The target was a DUF3077 domain-containing protein from Pseudomonas.

Target sequence: MTVVAGVRSWCVKPGEALEHASTLLYYSKKLAMEAAMDVRGEQYAWAAHYLCEMGKAVVDDLTQAMTPSS

Starting nanobody, numbered sequentially along its chain: QVQLVETGGGLVQPGGSLKLSCAASGSISSLHILGWYRQAPGKQRELVATMLTYGGGGSEDSVKGRFTISRDNAKNTVYLQMNSLKPEDTAVYYCNAISLSYGIEGYWGQGTQVTVSS

Folding the sequences together gives this model.
Amino acid sequence: MTVVAGVRSWCVKPGEALEHASTLLYYSKKLAMEAAMDVRGEQYAWAAHYLCEMGKAVVDDLTQAMTPSS
Amino acid sequence: QVQLVETGGGLVQPGGSLKLSCAASGSISSLHILGWYRQAPGKQRELVATMLTYGGGGSEDSVKGRFTISRDNAKNTVYLQMNSLKPEDTAVYYCNAISLSYGIEGYWGQGTQVTVSS
């Protein structure tokens, strides 16, 4: 498995990929909240940004794979 | 509860390579987000590389494709392979880990100095 734009994993079924994206965004939201509450929240803000980027990448891959071109 | 200790820093010539190690006092598979940061004198600390250990997910390399984060669960160690080093890479490098298991907890190492100079 080659990881290029994040920790995005290759999913076989669209439903599994969407669940993966949902999980990434859930933790991104929690990390963003921790960053706002912790005076030394730098690490949580960066982690939230990273998980958000990965969630977006999964959705983008699904959109491209599911969008017909004719 | 988790302690992180960085090793492998030092002086290296421009264009050289260096591999940093971060030993953890517990299993790194229980730490969900692993990362390396750096802070040069007078600058803000910045993220260099990060990866997820979550559910057997993949990892990400960042910073212009010159740095690669990896892990070895048997040795309980996280690595940063740094290639094509430049004077601008001179900084203290910090290992970081975040656990998502019960509540979010972050852990920092003490840092290791990397100096890139002729």
């Amino acid at each position: 498995m080659t990881v290029v734009a994040g920790v995005r994993s290759w999913c076989v079924k669209p439903g599994e990929a969407l669940e993966h994206a949902s999980t990434l965004l859930y933790y991104s939201k929690k990390l963003a909240m921790e960053a706002a509450m912790d005076v030394r929240g730098e690490q949580y803000a960066w982690a939230a940004h990273y998980l958000c980027e990965m969630g977006k990448a999964v959705v983008d891959d699904l959109t491209q794979a599911m969008t017909p071109s004719s | 509860q988790v302690q992180l200790v960085e090793t492998g820093g030092g002086l290296v010539q421009p264009g050289g390579s260096l591999k940093l190690s971060c030993a953890a006092s517990g299993s790194i598979s229980s730490l969900h987000i692993l990362g390396w940061y750096r802070q040069a004198p007078g600058k803000q600390r910045e993220l260099v590389a990060t990866m997820l250990t979550y559910g057997g997910g993949g990892s990400e390399d960042s910073v212009k494709g010159r740095f690669t984060i990896s892990r070895d669960n048997a040795k309980n160690t996280v690595y940063l392979q740094m290639n094509s080093l430049k004077p601008e890479d001179t900084a203290v490098y910090y290992c970081n880990a975040i656990s998502l298991s019960y509540g979010i907890e972050g852990y920092w190492g003490q840092g290791t100095q990397v100096t890139v100079s002729s």

All structures and effects of mutation described here were inferred from computed predictions, not measured.

When the binder was changed from G to M at position 58, L to Q at position 100 and E to L at position 105, predicted binding went down. L100, in CDR3, had rested against target Y27 and L31, whereas the other two residues only grazed the target. A polar glutamine may have suited that greasy patch poorly, but the mutant could not be placed reliably enough to tell.

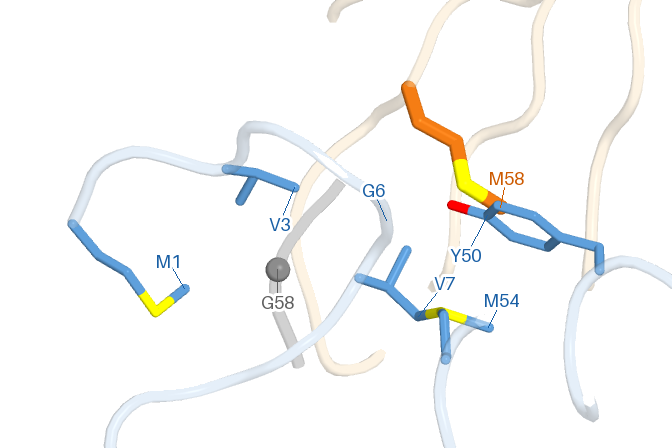
G to M at position 58 near target M1, Y50 and M54, overlaid on the earlier pose, with the old side chain gray, the new one orange and target residues blue. In every panel, a dashed line is a polar contact in that particular model; the text counts only contacts that most of the models share.

The next mutant, with Y to N at position 54, G to E at position 106 and Y to Q at position 107, was predicted to bind worse than the starting design. Binder Y54, in CDR2, had lain against target T23 and Y27, and the backbone of G106, in CDR3, had hydrogen-bonded to target Y44. The new pose was uncertain, but losing the ring or crowding that close backbone approach could have been costly.

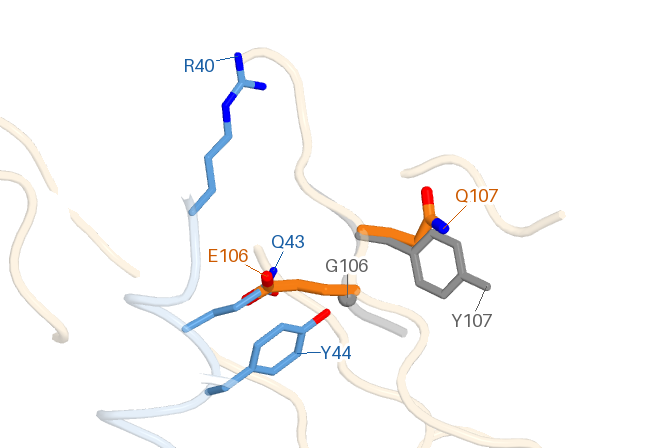
G to E at position 106 and Y to Q at position 107 near target R40, Q43 and Y44, overlaid on the earlier pose.

For Y to N at position 54, S to E at position 59 and I to L at position 98, the computed verdict was detrimental. Binder S59 had made no lasting contact, but I98 had fitted against target Q43 and Y44, where leucine would branch differently. With no dependable pose, this change of shape could not be separated from the repeated loss of the Y54 ring.

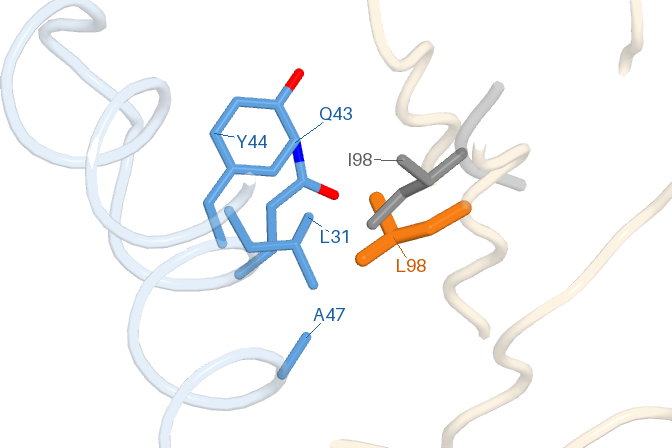
I to L at position 98 near target Q43, Y44 and A47.

With L to R at position 52, I to L at position 104 and G to Q at position 106, the modelled grip was far looser than before. Binder L52 had touched target L51 and M54, while I104 had nestled among target K30, L31, E34 and Y44. A long cation beside hydrophobic residues and a reshaped CDR3 were both plausible liabilities, though no clear binding geometry emerged.

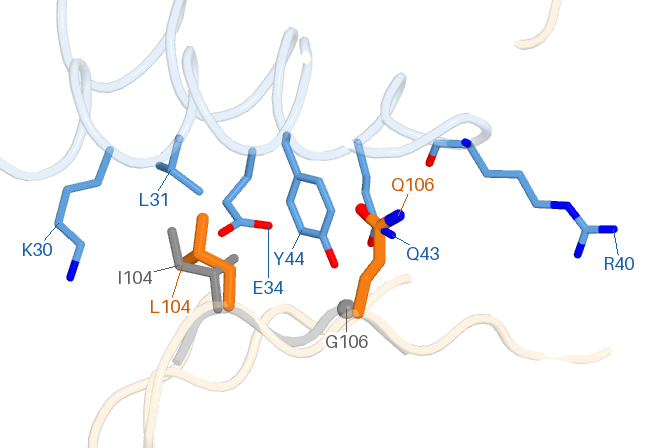
I to L at position 104 and G to Q at position 106 near target K30, L31, E34 and Y44, overlaid on the earlier pose.

Combining I to G at position 33, S to E at position 59 and L to V at position 100 greatly weakened predicted binding. Binder I33, in CDR1, had covered target A47, and L100 had reached target Y27 and L31. Both mutations removed hydrophobic bulk and may have left gaps, but the mutant's position was too uncertain to confirm this.

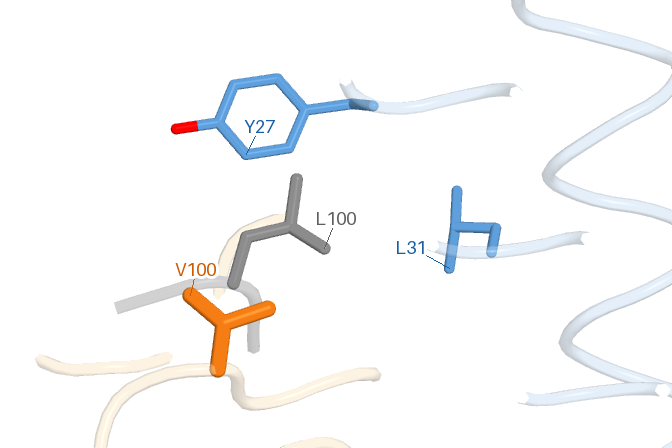
L to V at position 100 near target Y27 and L31, overlaid on the earlier pose.

When I to L at position 28, I to V at position 33 and S to G at position 101 were made together, predicted binding went up, and this became the best design so far. Binder V33 still met target A47, and positions 28 and 101 stayed out of steady contact. The pose shifted, bringing binder L31 against target Y27 and parting binder I104 from target K30. The gain may have come from this reseating, which could not be traced to one mutation.

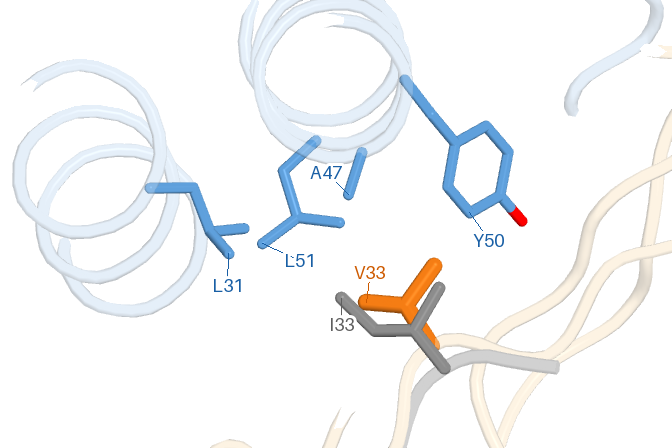
I to V at position 33 near target A47, Y50 and L51.

On that new background, L to T at position 31, E to K at position 105 and Y to E at position 107 made the binder a worse partner in the prediction. The shorter, more polar T31 scarcely reached target Y27, while binder positions 105 and 107 remained at the fringe of target Y44 and Q43. The diminished contact with Y27 was the visible loss, although the altered charges may also have mattered.

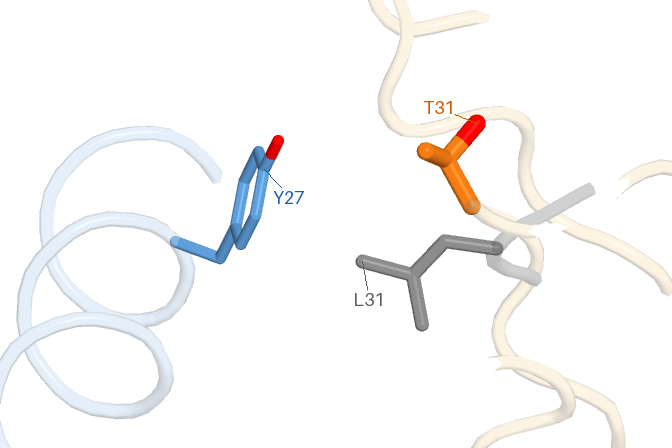
L to T at position 31 near target Y27.

The single mutation G to R at position 58 was computed to be beneficial and was carried forward. The glycine, in CDR2, had only brushed target M1. Arginine lay along target Y50, hydrogen-bonded to H49 and formed a salt bridge with E53, a site that appeared well matched to a long side chain with a positive tip. Elsewhere, binder Y54 gained contact with target W10, and the backbone of L100 bonded to target Y27.

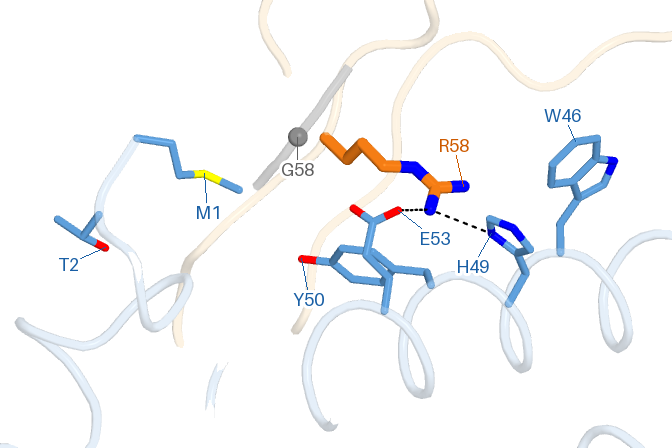
G to R at position 58 near target H49, Y50 and E53.

With Y to F at position 54, R to H at position 58 and G to K at position 106, the predicted grip was looser than that of the best design so far. Binder H58 touched target W46 and Y50 and bonded to W46, but gave up H49 and E53. Binder F54 left target S9 and W10 for M54, and K106 lacked the backbone bond to target Y44. The pose also shifted, separating binder L47 from target W46 and binder R45 from target E42, so the damage seemed widely spread.

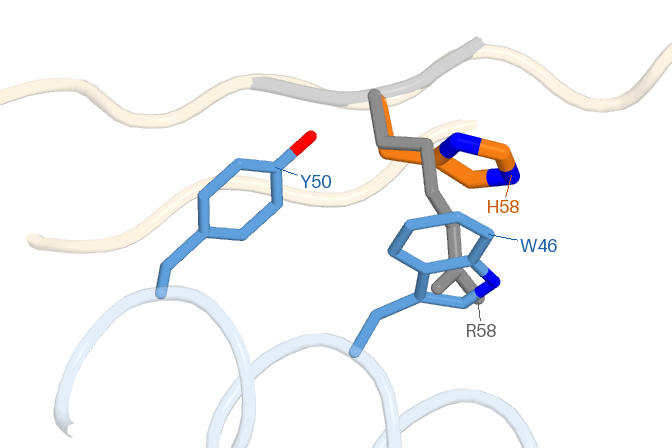
R to H at position 58 near target W46 and Y50, with the old binder overlaid on the new pose.

The mutations H to N at position 32, L to F at position 34 and T to S at position 53 left predicted binding essentially unchanged and were not kept. None of these binder positions held a steady contact before or after, which probably explained the tolerance. A new backbone hydrogen bond from binder G56 to target Y50 brought no evident benefit.

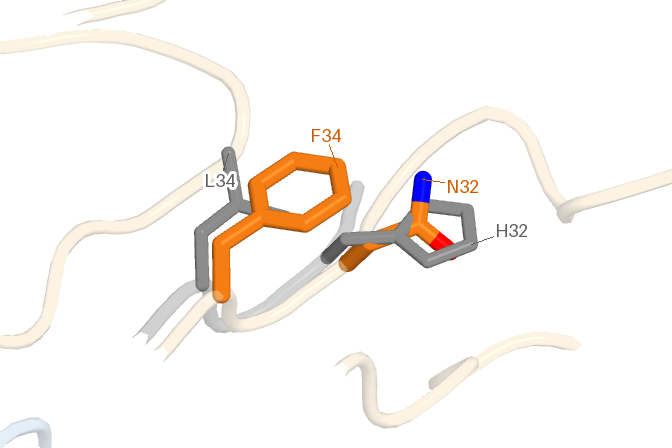
H to N at position 32 and L to F at position 34, with no target residue close enough to be drawn.

When L to F at position 34 was joined by G to P at position 57 and Y to D at position 102, predicted binding rose, and all three were retained. Binder F34 remained away from the target, and P57 gave up the glycine's backbone bond to target Y50. However, binder L52 now lay against Y50 and bonded to it through the backbone, while V33 moved from target A47 to Y50. Binder D102 gained a backbone bond to target K30. Proline may have stiffened CDR2 and aspartate may have suited the nearby lysine, but neither was tested alone.

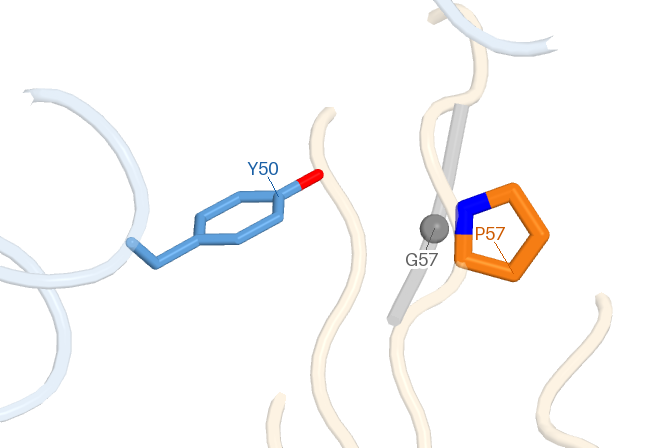
G to P at position 57 near target Y50.

A mutant carrying I to F at position 104, G to P at position 106 and Y to E at position 107 was predicted to bind far worse than this latest design. Binder I104 had been lodged among target K30, L31, E34 and Y44, where a phenyl ring might not fit. Proline lacks an amide hydrogen and restricts the backbone, so it could have disturbed the bond from binder position 106 to Y44. Both ideas remained conjecture without a trustworthy pose.

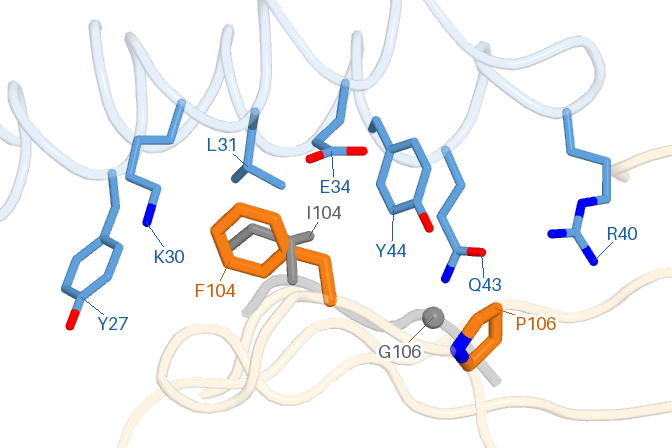
I to F at position 104 and G to P at position 106 near target K30, L31, E34 and Y44.

For L to A at position 100, G to S at position 101 and I to M at position 104, the modelled effect was strongly detrimental. These CDR3 residues had together gripped the target helix bearing Y27, K30 and L31, using two aliphatic side chains and backbone bonds from L100 and G101. The mutant found no convincing placement. Shortening one side chain and making the other more flexible may have spoiled the fit.

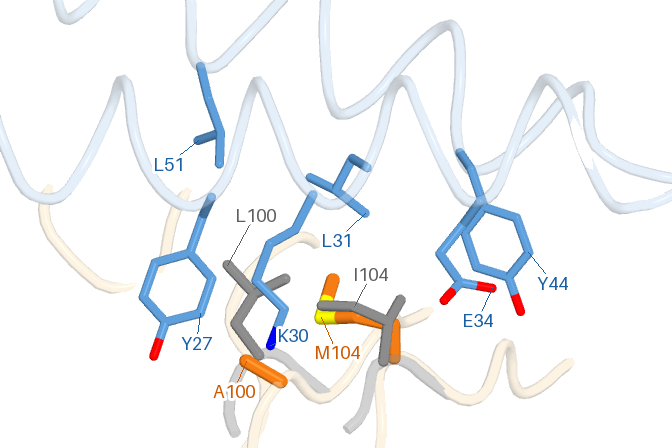
I to M at position 104 and L to A at position 100 near target Y27, K30 and L31, overlaid on the earlier pose.

With G to R at position 56, N to D at position 96 and G to L at position 106, the computed grip became much looser. Binder R56 preserved the backbone bond to target Y50, but D96 lost the asparagine's hydrogen bond to target Q43. Binder L106 traded its backbone bond to target Y44 for packing against R40, Q43 and Y44, and framework Y37 slid from target W46 to Q43. The extra packing apparently did not repay these losses.

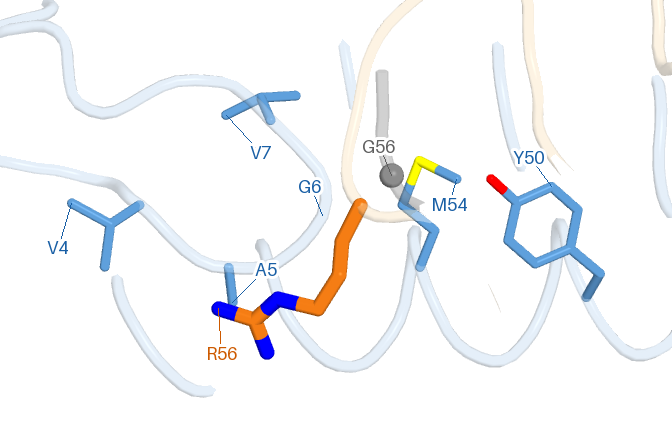
G to R at position 56 near target V7, Y50 and M54.

On its own, N to F at position 96 sharply weakened predicted binding. The asparagine, at the base of CDR3, had hydrogen-bonded to target Q43, whereas phenylalanine merely pressed against Q43 and W46. In CDR2, L52 lost target L51 and G55 lost its backbone bond to target Y50. The ring probably both removed a polar partner for Q43 and nudged the binder out of its seat.

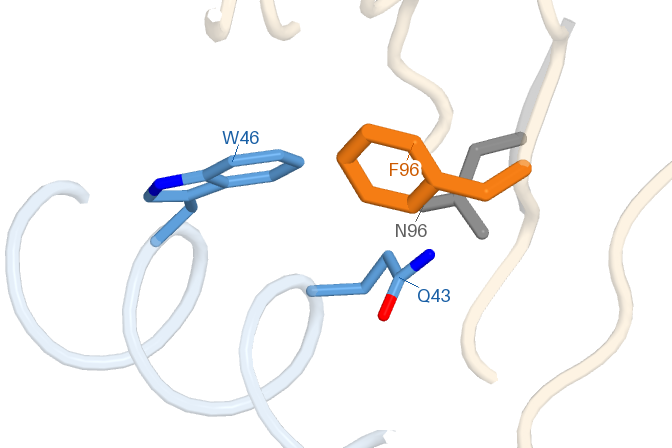
N to F at position 96 near target Q43 and W46.

When G to N at position 56 was made alone, predicted binding stayed about the same, and the glycine was kept. Binder N56 retained the backbone bond to target Y50, added a further hydrogen bond to it and touched M54, while V33 regained target A47. In exchange, bonds from binder G55, R58 and D102 to target Y50, H49 and K30, respectively, disappeared. The gains and losses seemed to cancel.

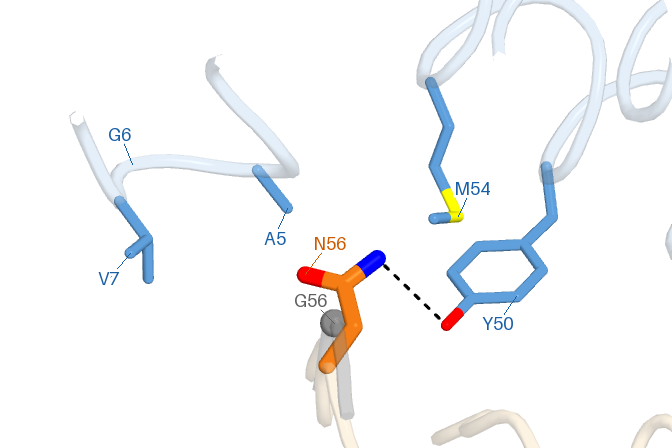
G to N at position 56 near target Y50 and M54.

Together, T to L at position 50, R to V at position 58 and L to M at position 100 made the binder much worse in the prediction. Binder L50 reached target W46 as well as Y50, and M100 added target L51 but lost the backbone bond to Y27. Binder V58 still touched Y50, yet could offer nothing polar to H49 or E53. Binder V33 and L52 also lost interactions with Y50. Given the earlier gain from arginine, its removal was a likely contributor.

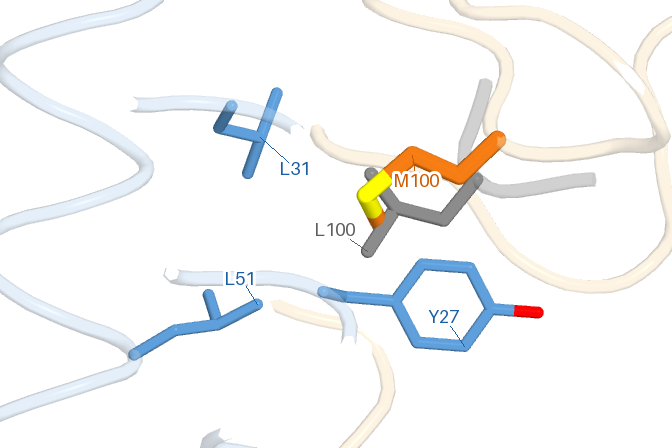
L to M at position 100 near target Y27, L31 and L51.

For T to W at position 50, Y to G at position 54 and G to I at position 106, the computed verdict was severely detrimental. The small binder T50 had sat against target Y50, perhaps leaving no room for tryptophan. Binder Y54 had by then spanned target V7, W10 and H20, which glycine could not do, and isoleucine added bulk where the backbone had met target Y44. The pose was too ill-defined to apportion the loss.

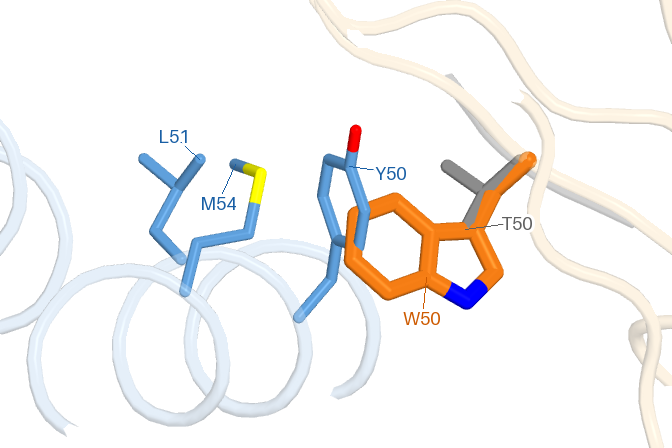
T to W at position 50 near target Y50, L51 and M54, overlaid on the earlier pose.

With L to D at position 52, the predicted grip was scarcely tighter or looser than before, and the leucine stayed. Binder D52 gave up target L51 and M54 but kept the packing and backbone bond with Y50 and added another hydrogen bond to it. Binder V33 moved from Y50 to L51, perhaps compensating, while D102 lost its bond to target K30. Position 52 therefore did not seem to require a hydrophobic side chain.

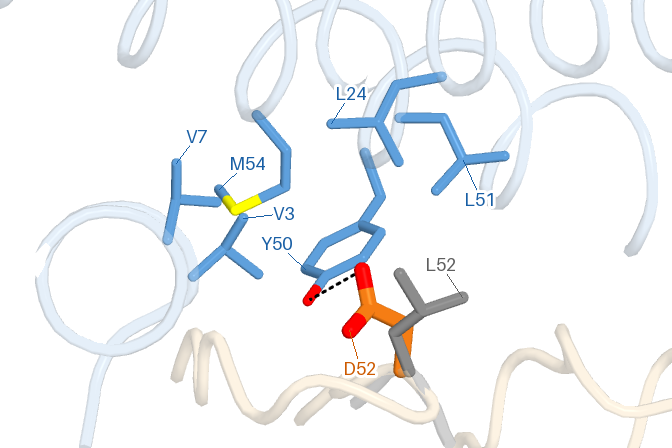
L to D at position 52 near target Y50, L51 and M54.

The best design overall carried L28, V33, F34, P57, R58, G101 and D102. It was predicted to bind far better than the starting nanobody, although its modelled interface was only moderately certain.

Final sequence: QVQLVETGGGLVQPGGSLKLSCAASGSLSSLHVFGWYRQAPGKQRELVATMLTYGGPRSEDSVKGRFTISRDNAKNTVYLQMNSLKPEDTAVYYCNAISLGDGIEGYWGQGTQVTVSS

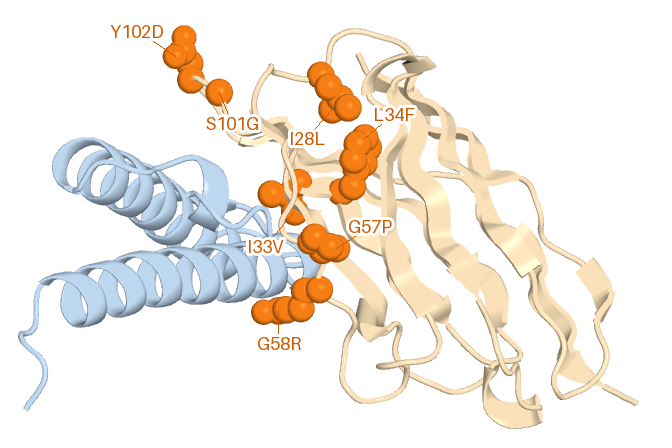
The whole final complex, with the target pale blue, the binder pale orange and side chains that differ from the start as orange spheres.

The predictions favored a binder that surrounded target Y50 with compact side chains, V33, T50 and L52, and with hydrogen bonds from the CDR2 backbone. Single mutations gave the firmest guidance: a long, positive arginine at binder position 58 to reach target H49 and E53, and a small, polar asparagine at position 96 to bond with target Q43. Binder position 52 also accepted aspartate, and position 56 asparagine, without predicted gain.

Less certainly, because they were changed only in combination, the predictions favored aliphatic residues at binder positions 31, 98, 100 and 104, against target Y27, L31, Q43 and Y44. They also favored tyrosine at position 54, beside target V7, W10 and H20, and glycine at position 106, whose backbone met Y44. Framework Y37 and L47 covered target W46, and W108 flanked Q43. The changes to avoid were a bulky ring at position 96 and, more tentatively, any side chain at position 106, reshaping of L100 or I104, and added hydrophobic bulk at the expense of well-placed polar bonds.